The target was the methylated-DNA-[protein]-cysteine S-methyltransferase DNA binding domain-containing protein from a SAR202 cluster bacterium.

Target sequence: MINCANKLPNTFEKIYAVVSSIPLGLVMTYSQVALYSGVTNPRLVGNALFKLNENNRNIPWQRVVNSRGRISDRSQEQMKNQKNLLESEGVCFDENDRIDLDIYGV

Starting nanobody, numbered sequentially along the chain: QVQLQESGGGLVQAGGSLRLSCAASGYTGSINTNGWYRQAPGKEREFVAAINRRGITLYADSVKGRFTISRDNAKNTVYLQMNSLKPEDTAVYYCAADTLGRGGSFYWGQGTQVTVSS

Folding the sequences together gives this model.
Amino acid sequence: MINCANKLPNTFEKIYAVVSSIPLGLVMTYSQVALYSGVTNPRLVGNALFKLNENNRNIPWQRVVNSRGRISDRSQEQMKNQKNLLESEGVCFDENDRIDLDIYGV
Amino acid sequence: QVQLQESGGGLVQAGGSLRLSCAASGYTGSINTNGWYRQAPGKEREFVAAINRRGITLYADSVKGRFTISRDNAKNTVYLQMNSLKPEDTAVYYCAADTLGRGGSFYWGQGTQVTVSS
């Protein structure tokens, strides 16, 4: 008996596909990405995006925010960079550095 | 806090239909996206269908055209209409939801068994 099972996309590839589908000027939360990716553990979304390095993949990681509409804690430089990218895409932050997810959420 | 409770599972012959319900209670206004997953014996839990706040749906390829997800906001209930059932659809079906805001999280129901006999 020969098993010809195809290799399924790994969990990170499913996450990257969902993130790549987020339209310019919109955002998703980590848990929403997990749900659309079919991933049962939302922490894997953060892990996948953290492991995203400069290579041939241009993934719009900046379009993923937390459930409060805020940029997740990371280095001050990385948080500033994410905010600048989102602002250049037309996403507005309020005086508390929150994104209105009723306006900008998928 | 959101609590999710599935109902409507059972035993059905191949080719039959079932409608699953997922009643949400608690802080239901925070729900962002609803989904259905399933887990067959010896397999990982897999995505079945989702519906967002705007009513946009997504389906796994294996159920597309046979299953329909819908939402009744007045009843805080999400449905999965399952038609043309196959033995391969046999699984525990779980509803899921993500929420927004301070306690934003990912919630699971307890699951309901669907068994499709030949």
């Amino acid at each position: 008996m020969i098993n010809c099972a195809n290799k399924l996309p790994n969990t990170f590839e499913k996450i990257y596909a969902v993130v790549s589908s987020i339209p310019l000027g919109l955002v998703m939360t980590y848990s929403q990405v997990a749900l659309y990716s079919g991933v049962t553990n939302p922490r894997l979304v953060g892990n996948a995006l953290f492991k995203l390095n400069e290579n041939n993949r241009n993934i719009p990681w900046q379009r993923v925010v937390n459930s409060r509409g805020r940029i997740s804690d990371r280095s001050q430089e990385q948080m500033k960079n994410q905010k600048n990218l989102l602002e250049s895409e037309g996403v507005c932050f309020d005086e508390n550095d929150r994104i209105d997810l009723d306006i900008y959420g998928v | 806090q959101v609590q999710l409770q599935e109902s409507g599972g059972g035993l059905v012959q191949a080719g039959g239909s079932l409608r699953l319900s997922c009643a949400a209670s608690g802080y239901t206004g925070s729900i962002n996206t609803n989904g259905w997953y399933r887990q067959a014996p010896g397999k990982e839990r897999e995505f079945v269908a989702a519906i967002n706040r705007r009513g946009i749906t997504l389906y796994a390829d294996s159920v597309k055209g046979r299953f329909t997800i819908s939402r009744d906001n007045a009843k805080n209930t999400v449905y999965l209409q399952m038609n043309s059932l196959k033995p391969e659809d046999t699984a525990v079906y779980y509803c899921a939801a993500d929420t927004l805001g301070r306690g934003g999280s990912f919630y699971w129901g307890q699951g309901t068994q669907v068994t499709v006999s030949s």

All structures and changes in binding here were computed, not measured.

With N32→Q in CDR1 and N52→I in CDR2, the first mutant was predicted to bind far more loosely than the starting nanobody. N32 had only grazed the target's T29, Q32 and V106, and N52 its Y36 and V106. No reliable pose emerged, and such light contacts did not explain why.

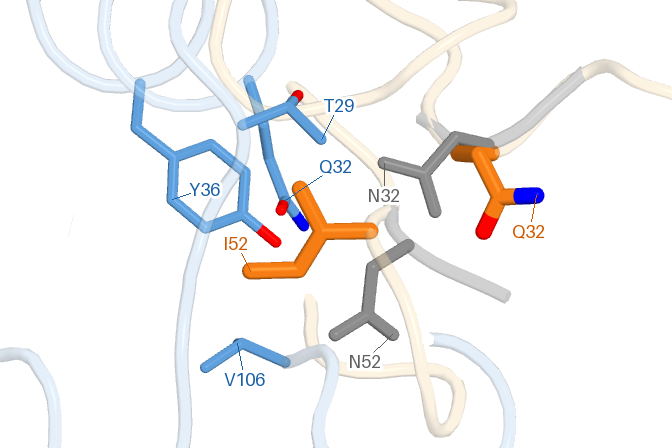
N52→I and N32→Q overlaid on the earlier pose near target T29, Q32, Y36 and V106, with old side chains gray, new ones orange and target residues blue. These views use one predicted model apiece and draw its polar contacts as dashes; the description keeps to bonds found in a majority of the models.

When T33→S in CDR1 and D98→Y in CDR3 were modeled, the complex was strongly destabilized, with no dependable pose. T33 had hydrogen-bonded to target Q32 and rested against L35 and Y36. D98 had hydrogen-bonded to target T29, S31 and the Q32 backbone, a network that a bulky tyrosine probably could not reproduce.

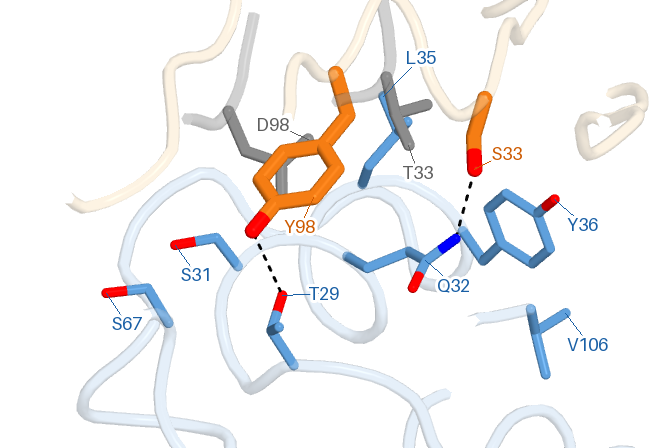
D98→Y and T33→S near target T29, S31, Q32, L35 and Y36.

After N52→F and the CDR3 edit F106→W, the predicted hold on the target was much weaker, and the pose was uncertain. N52 had made little contact, whereas F106 had lain against target S31, L35 and P42. Either larger side chain could have crowded the interface.

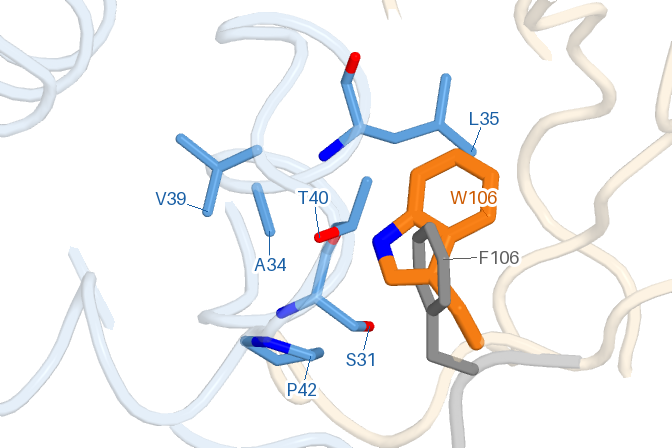
F106→W overlaid on the earlier pose near target S31, L35 and P42.

D98→L with L100→I, both in CDR3, gave far looser predicted binding and no trustworthy pose. L100 had leaned on target L101, and isoleucine kept its hydrophobic character. Leucine at 98, however, could make none of aspartate's side-chain hydrogen bonds, making it the likelier cause.

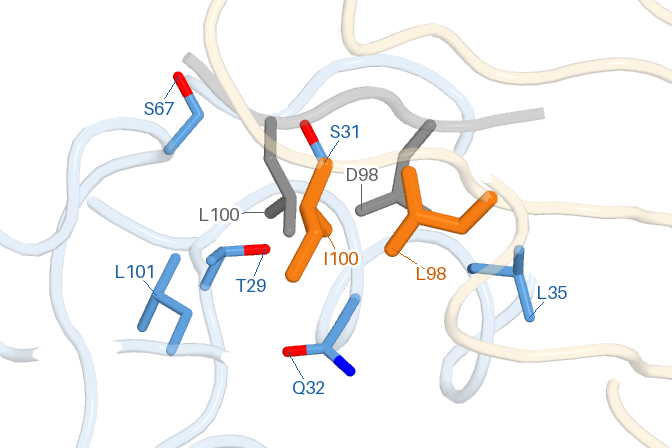
D98→L and L100→I near target T29, S31, Q32 and L101.

Modeling T33→S with the CDR3 edit S105→D stabilized the complex, and this mutant became the current lead. S33 kept the hydrogen bond to target Q32 and the packing on L35, but eased off Y36. D105, like the serine before it, only brushed target S31. Elsewhere, binder N32 gained a hydrogen bond to target Q32, and the backbones of N52 and I56 bonded to target Y36, while D98 lost its bond to T29. Dropping threonine's methyl may have let CDR2 settle against Y36, though neither edit was tested alone. The result also pointed to D98→Y as the trouble in the earlier T33→S mutant.

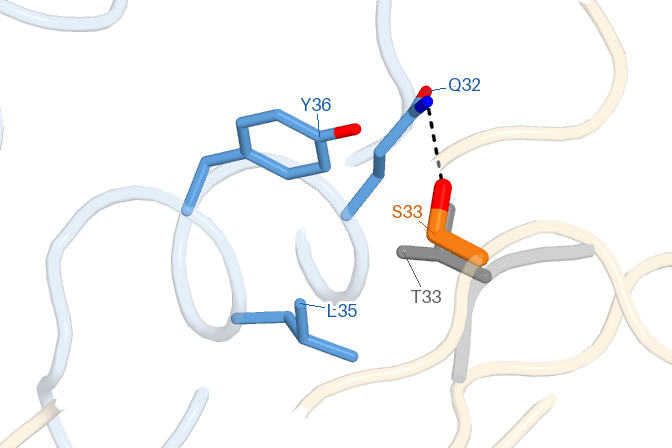
T33→S beside target Q32, L35 and Y36.

After N34→G in CDR1 and F106→Y, the binder was expected to hold on far more loosely than the current lead. Position 34 barely reached target L35 either way. Y106 kept phenylalanine's contacts with target A34, L35 and P42, added S31 and T40, and hydrogen-bonded to the L35 and V39 backbones. However, binder N32 lost its bond to target Q32, and D98 its bond to S31. The local gains may have come at the expense of that polar network, or glycine may have loosened CDR1.

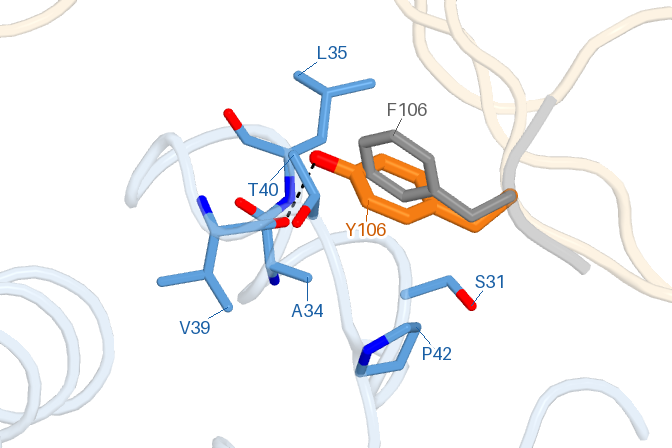
F106→Y among target S31, A34, L35, V39, T40 and P42.

The CDR3 pair A97→F and F106→A was predicted to bind much more weakly, with no convincing pose. A97 had scarcely touched target L35. Alanine at 106 removed the ring that covered target A34, L35 and P42, and a new ring at 97 apparently could not stand in for it.

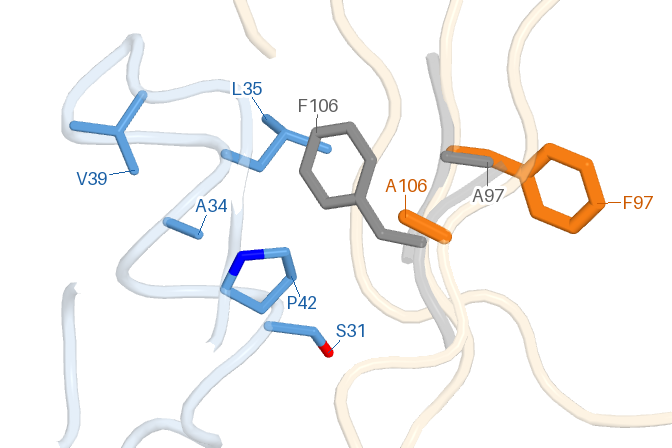
F106→A and A97→F overlaid on the earlier pose near target A34, L35 and P42.

When N52→S and the CDR3 edit G101→S were modeled, the complex was stabilized, making this the current lead. S52 gave up asparagine's packing on target Y36, but kept the backbone bond to it and the contact with V106, and added a hydrogen bond to the V106 backbone. S101 retained one of glycine's backbone bonds to target S67. Binder F47, I56 and F106 gained packing on target Y36, V106 and T40, respectively, while L100 eased off L101 and F106 off P42. A compact hydroxyl at 52 plausibly suited the target's chain end, though the credit could not be divided between the edits.

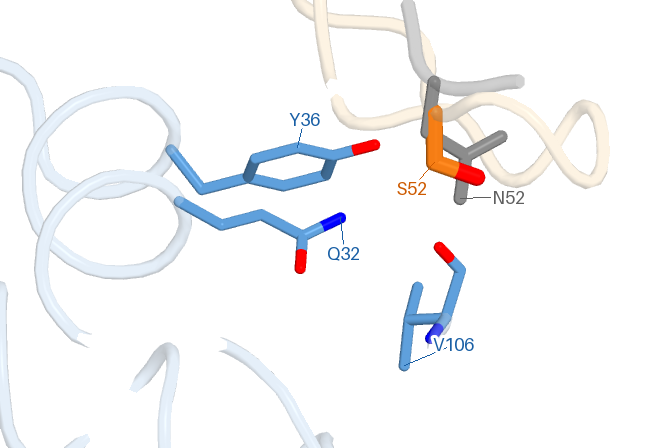
N52→S beside target Q32, Y36 and V106.

After S33→L and A96→Y in CDR3, the predicted grip was far looser and the pose unresolved. In the current lead, S33 sat lightly against target Q32, L35 and Y36, and A96 grazed L35. There may have been too little room over that helix for the added bulk.

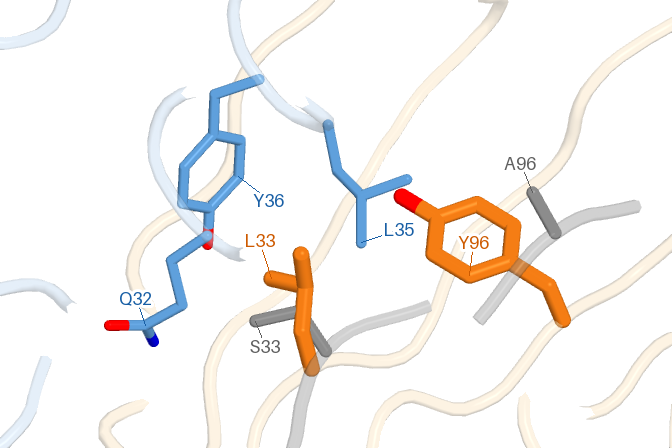
S33→L and A96→Y near target Q32, L35 and Y36.

With S52→V and I56→L in CDR2, computed binding fell sharply and no reliable pose was found. Both original residues had touched target V106 and bonded to Y36 through their backbones. Valine lacked a hydroxyl for the target's V106 backbone, and leucine's different branching may also have upset the fit.

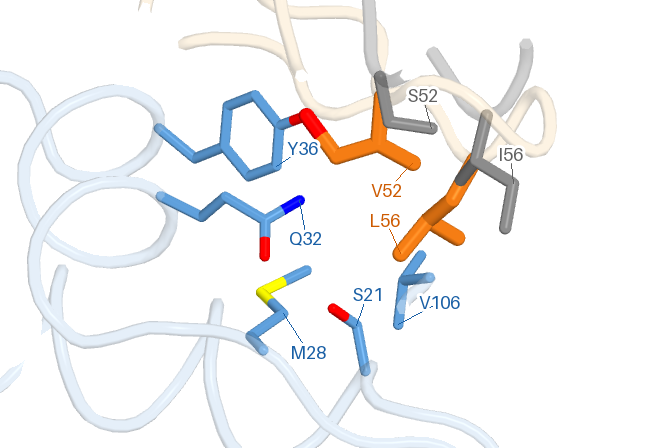
S52→V and I56→L near target Y36 and V106.

Modeling A96→V with L100→T left the complex essentially unaffected, so the current lead stayed. V96 packed against target L35 and T100 against L101, where their predecessors had made only glancing contact, and binder N32 gained a hydrogen bond to T29. These additions brought no clear benefit.

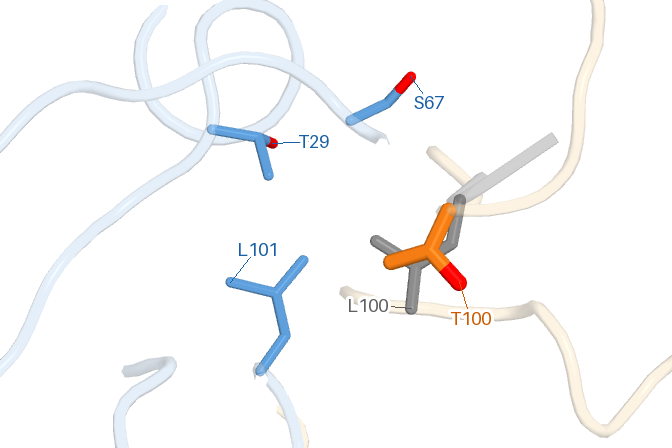
L100→T near target T29, S67 and L101.

After R53→Y in CDR2 and G104→A in CDR3, the binder was predicted to hold on much more loosely. R53 had formed a salt bridge with target D102, whereas tyrosine found no steady partner. Position 104 stayed at the fringe near target P42, and binder D98 lost its packing on Q32. Losing the charge pair was the simplest explanation, although replacing glycine could also have strained CDR3.

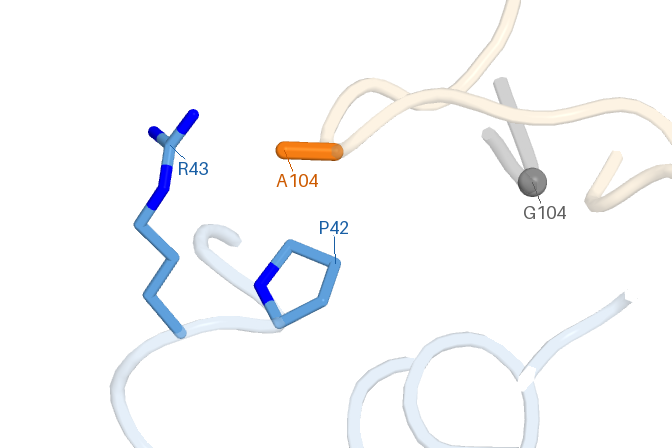
G104→A near target P42 and R43, with the old binder overlaid on the new pose.

S52→T with S101→I gave far weaker predicted binding and no dependable pose. S52 had hydrogen-bonded to target Y36 and V106, and the S101 backbone to S67. Threonine kept a hydroxyl, so either its extra methyl did not fit or the branched isoleucine disturbed CDR3.

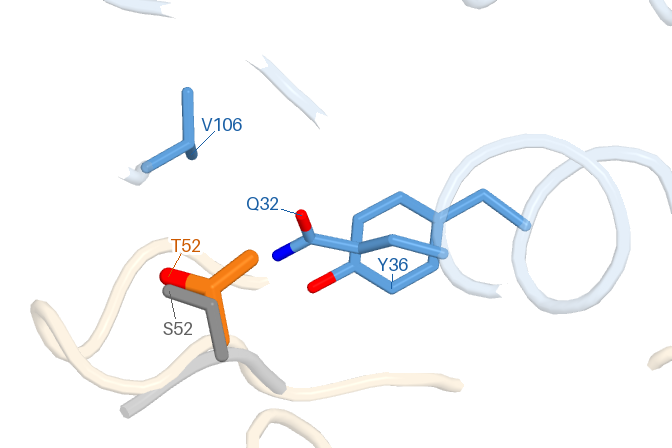
S52→T beside target Q32, Y36 and V106.

When N34→M was modeled alone, the complex was about as stable as the current lead's, and the edit was not kept. Both side chains only skimmed target L35, suggesting that this position contributed little directly.

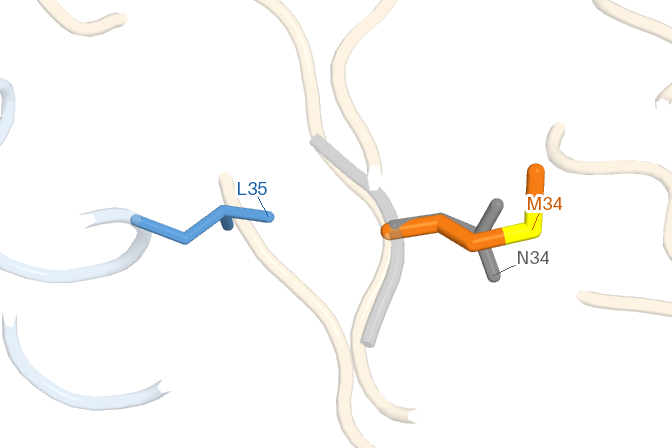
N34→M near target L35.

After S33→T and the CDR3 edit R102→S, the predicted hold was looser. T33 hydrogen-bonded to target Q32 and packed on L35 and Y36, which serine had only brushed. S102 barely reached target S67, ending arginine's like-charge approach to R68. Binder Y37, S52 and F106 gained packing, but F47 lost its contact with target Y36. Since most of this looked favorable, the contacts did not account for the decline.

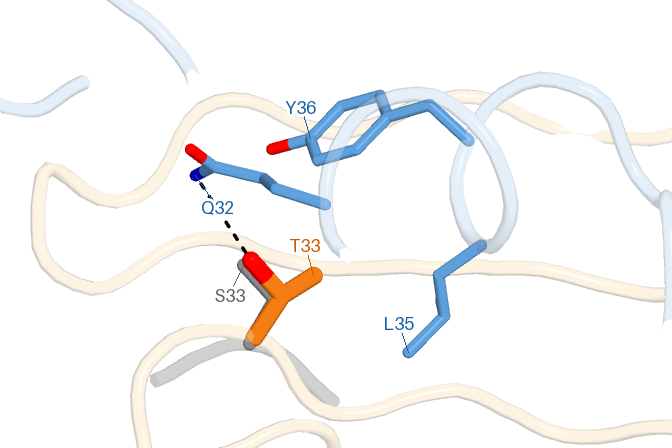
S33→T beside target Q32, L35 and Y36.

With G35→K in CDR1 and A96→I, the binder was expected to bind far more loosely, and its pose was uncertain. Both small residues had barely touched target L35. Valine had been tolerated at 96, so a long, charged lysine beside that hydrophobic residue was the stronger suspect.

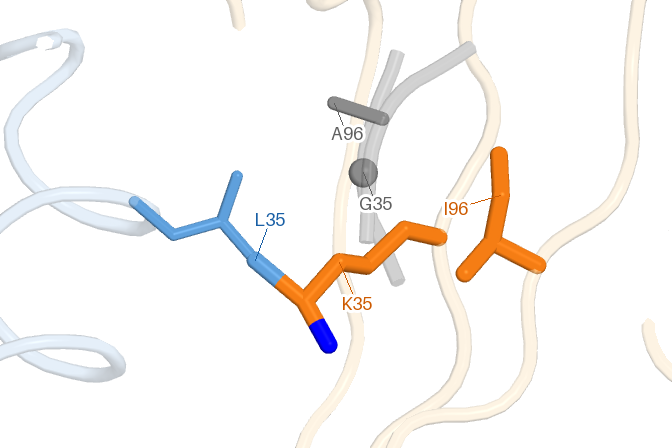
G35→K and A96→I near target L35.

When L100→R was modeled alone, the complex was stabilized, and the mutant became the current lead. Leucine had only grazed target T29, S67 and L101. Arginine packed along L101, hydrogen-bonded to its backbone and formed a salt bridge with D102, while binder N32 gained a bond to T29. Threonine had also packed on L101 without a clear gain, so arginine's reach and charge probably made the difference.

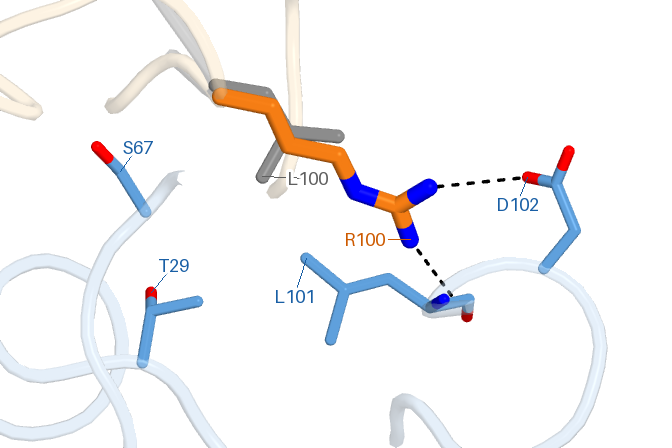
L100→R near target T29, S67, L101 and D102.

That mutant was the best overall. It carried T33→S, N52→S, L100→R, G101→S and S105→D, had a confidently modeled interface, and was predicted to bind far better than the starting nanobody.

Final sequence: QVQLQESGGGLVQAGGSLRLSCAASGYTGSINSNGWYRQAPGKEREFVAAISRRGITLYADSVKGRFTISRDNAKNTVYLQMNSLKPEDTAVYYCAADTRSRGGDFYWGQGTQVTVSS

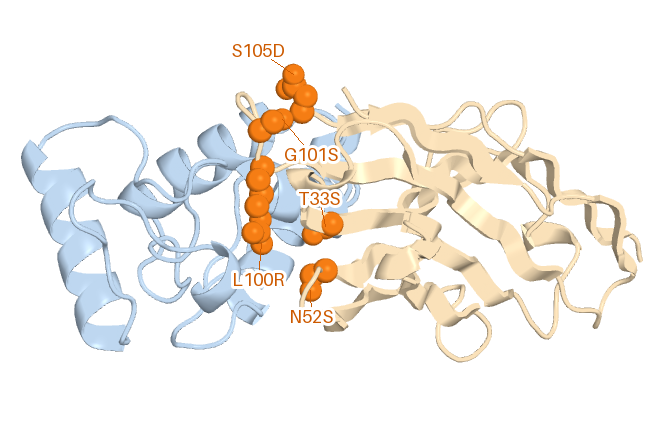
The final complex, with the target pale blue, the binder pale orange and side chains that differ from the start as orange spheres.

For this target, the predictions favored positive charge facing its D102, supplied by binder R53 and R100, with the gain from R100 the only one traced to a single edit. They favored aspartate at binder 98 to hydrogen-bond with target S31 and Q32, and phenylalanine at 106 over target A34 and L35. Small, polar serines at binder 33 and 52 suited the surface around target Q32, Y36 and V106. Binder F47, A50 and L58 packed against target Y36, while Y37, R54 and I56 added hydrogen bonds.

The predictions disfavored mutants that replaced binder D98, R53 or F106, put branched or aromatic side chains at 52, or added much bulk at 33, 35 or 97. Those edits all came in pairs, so individual blame remained uncertain, and extra contacts alone were no guarantee of tighter predicted binding.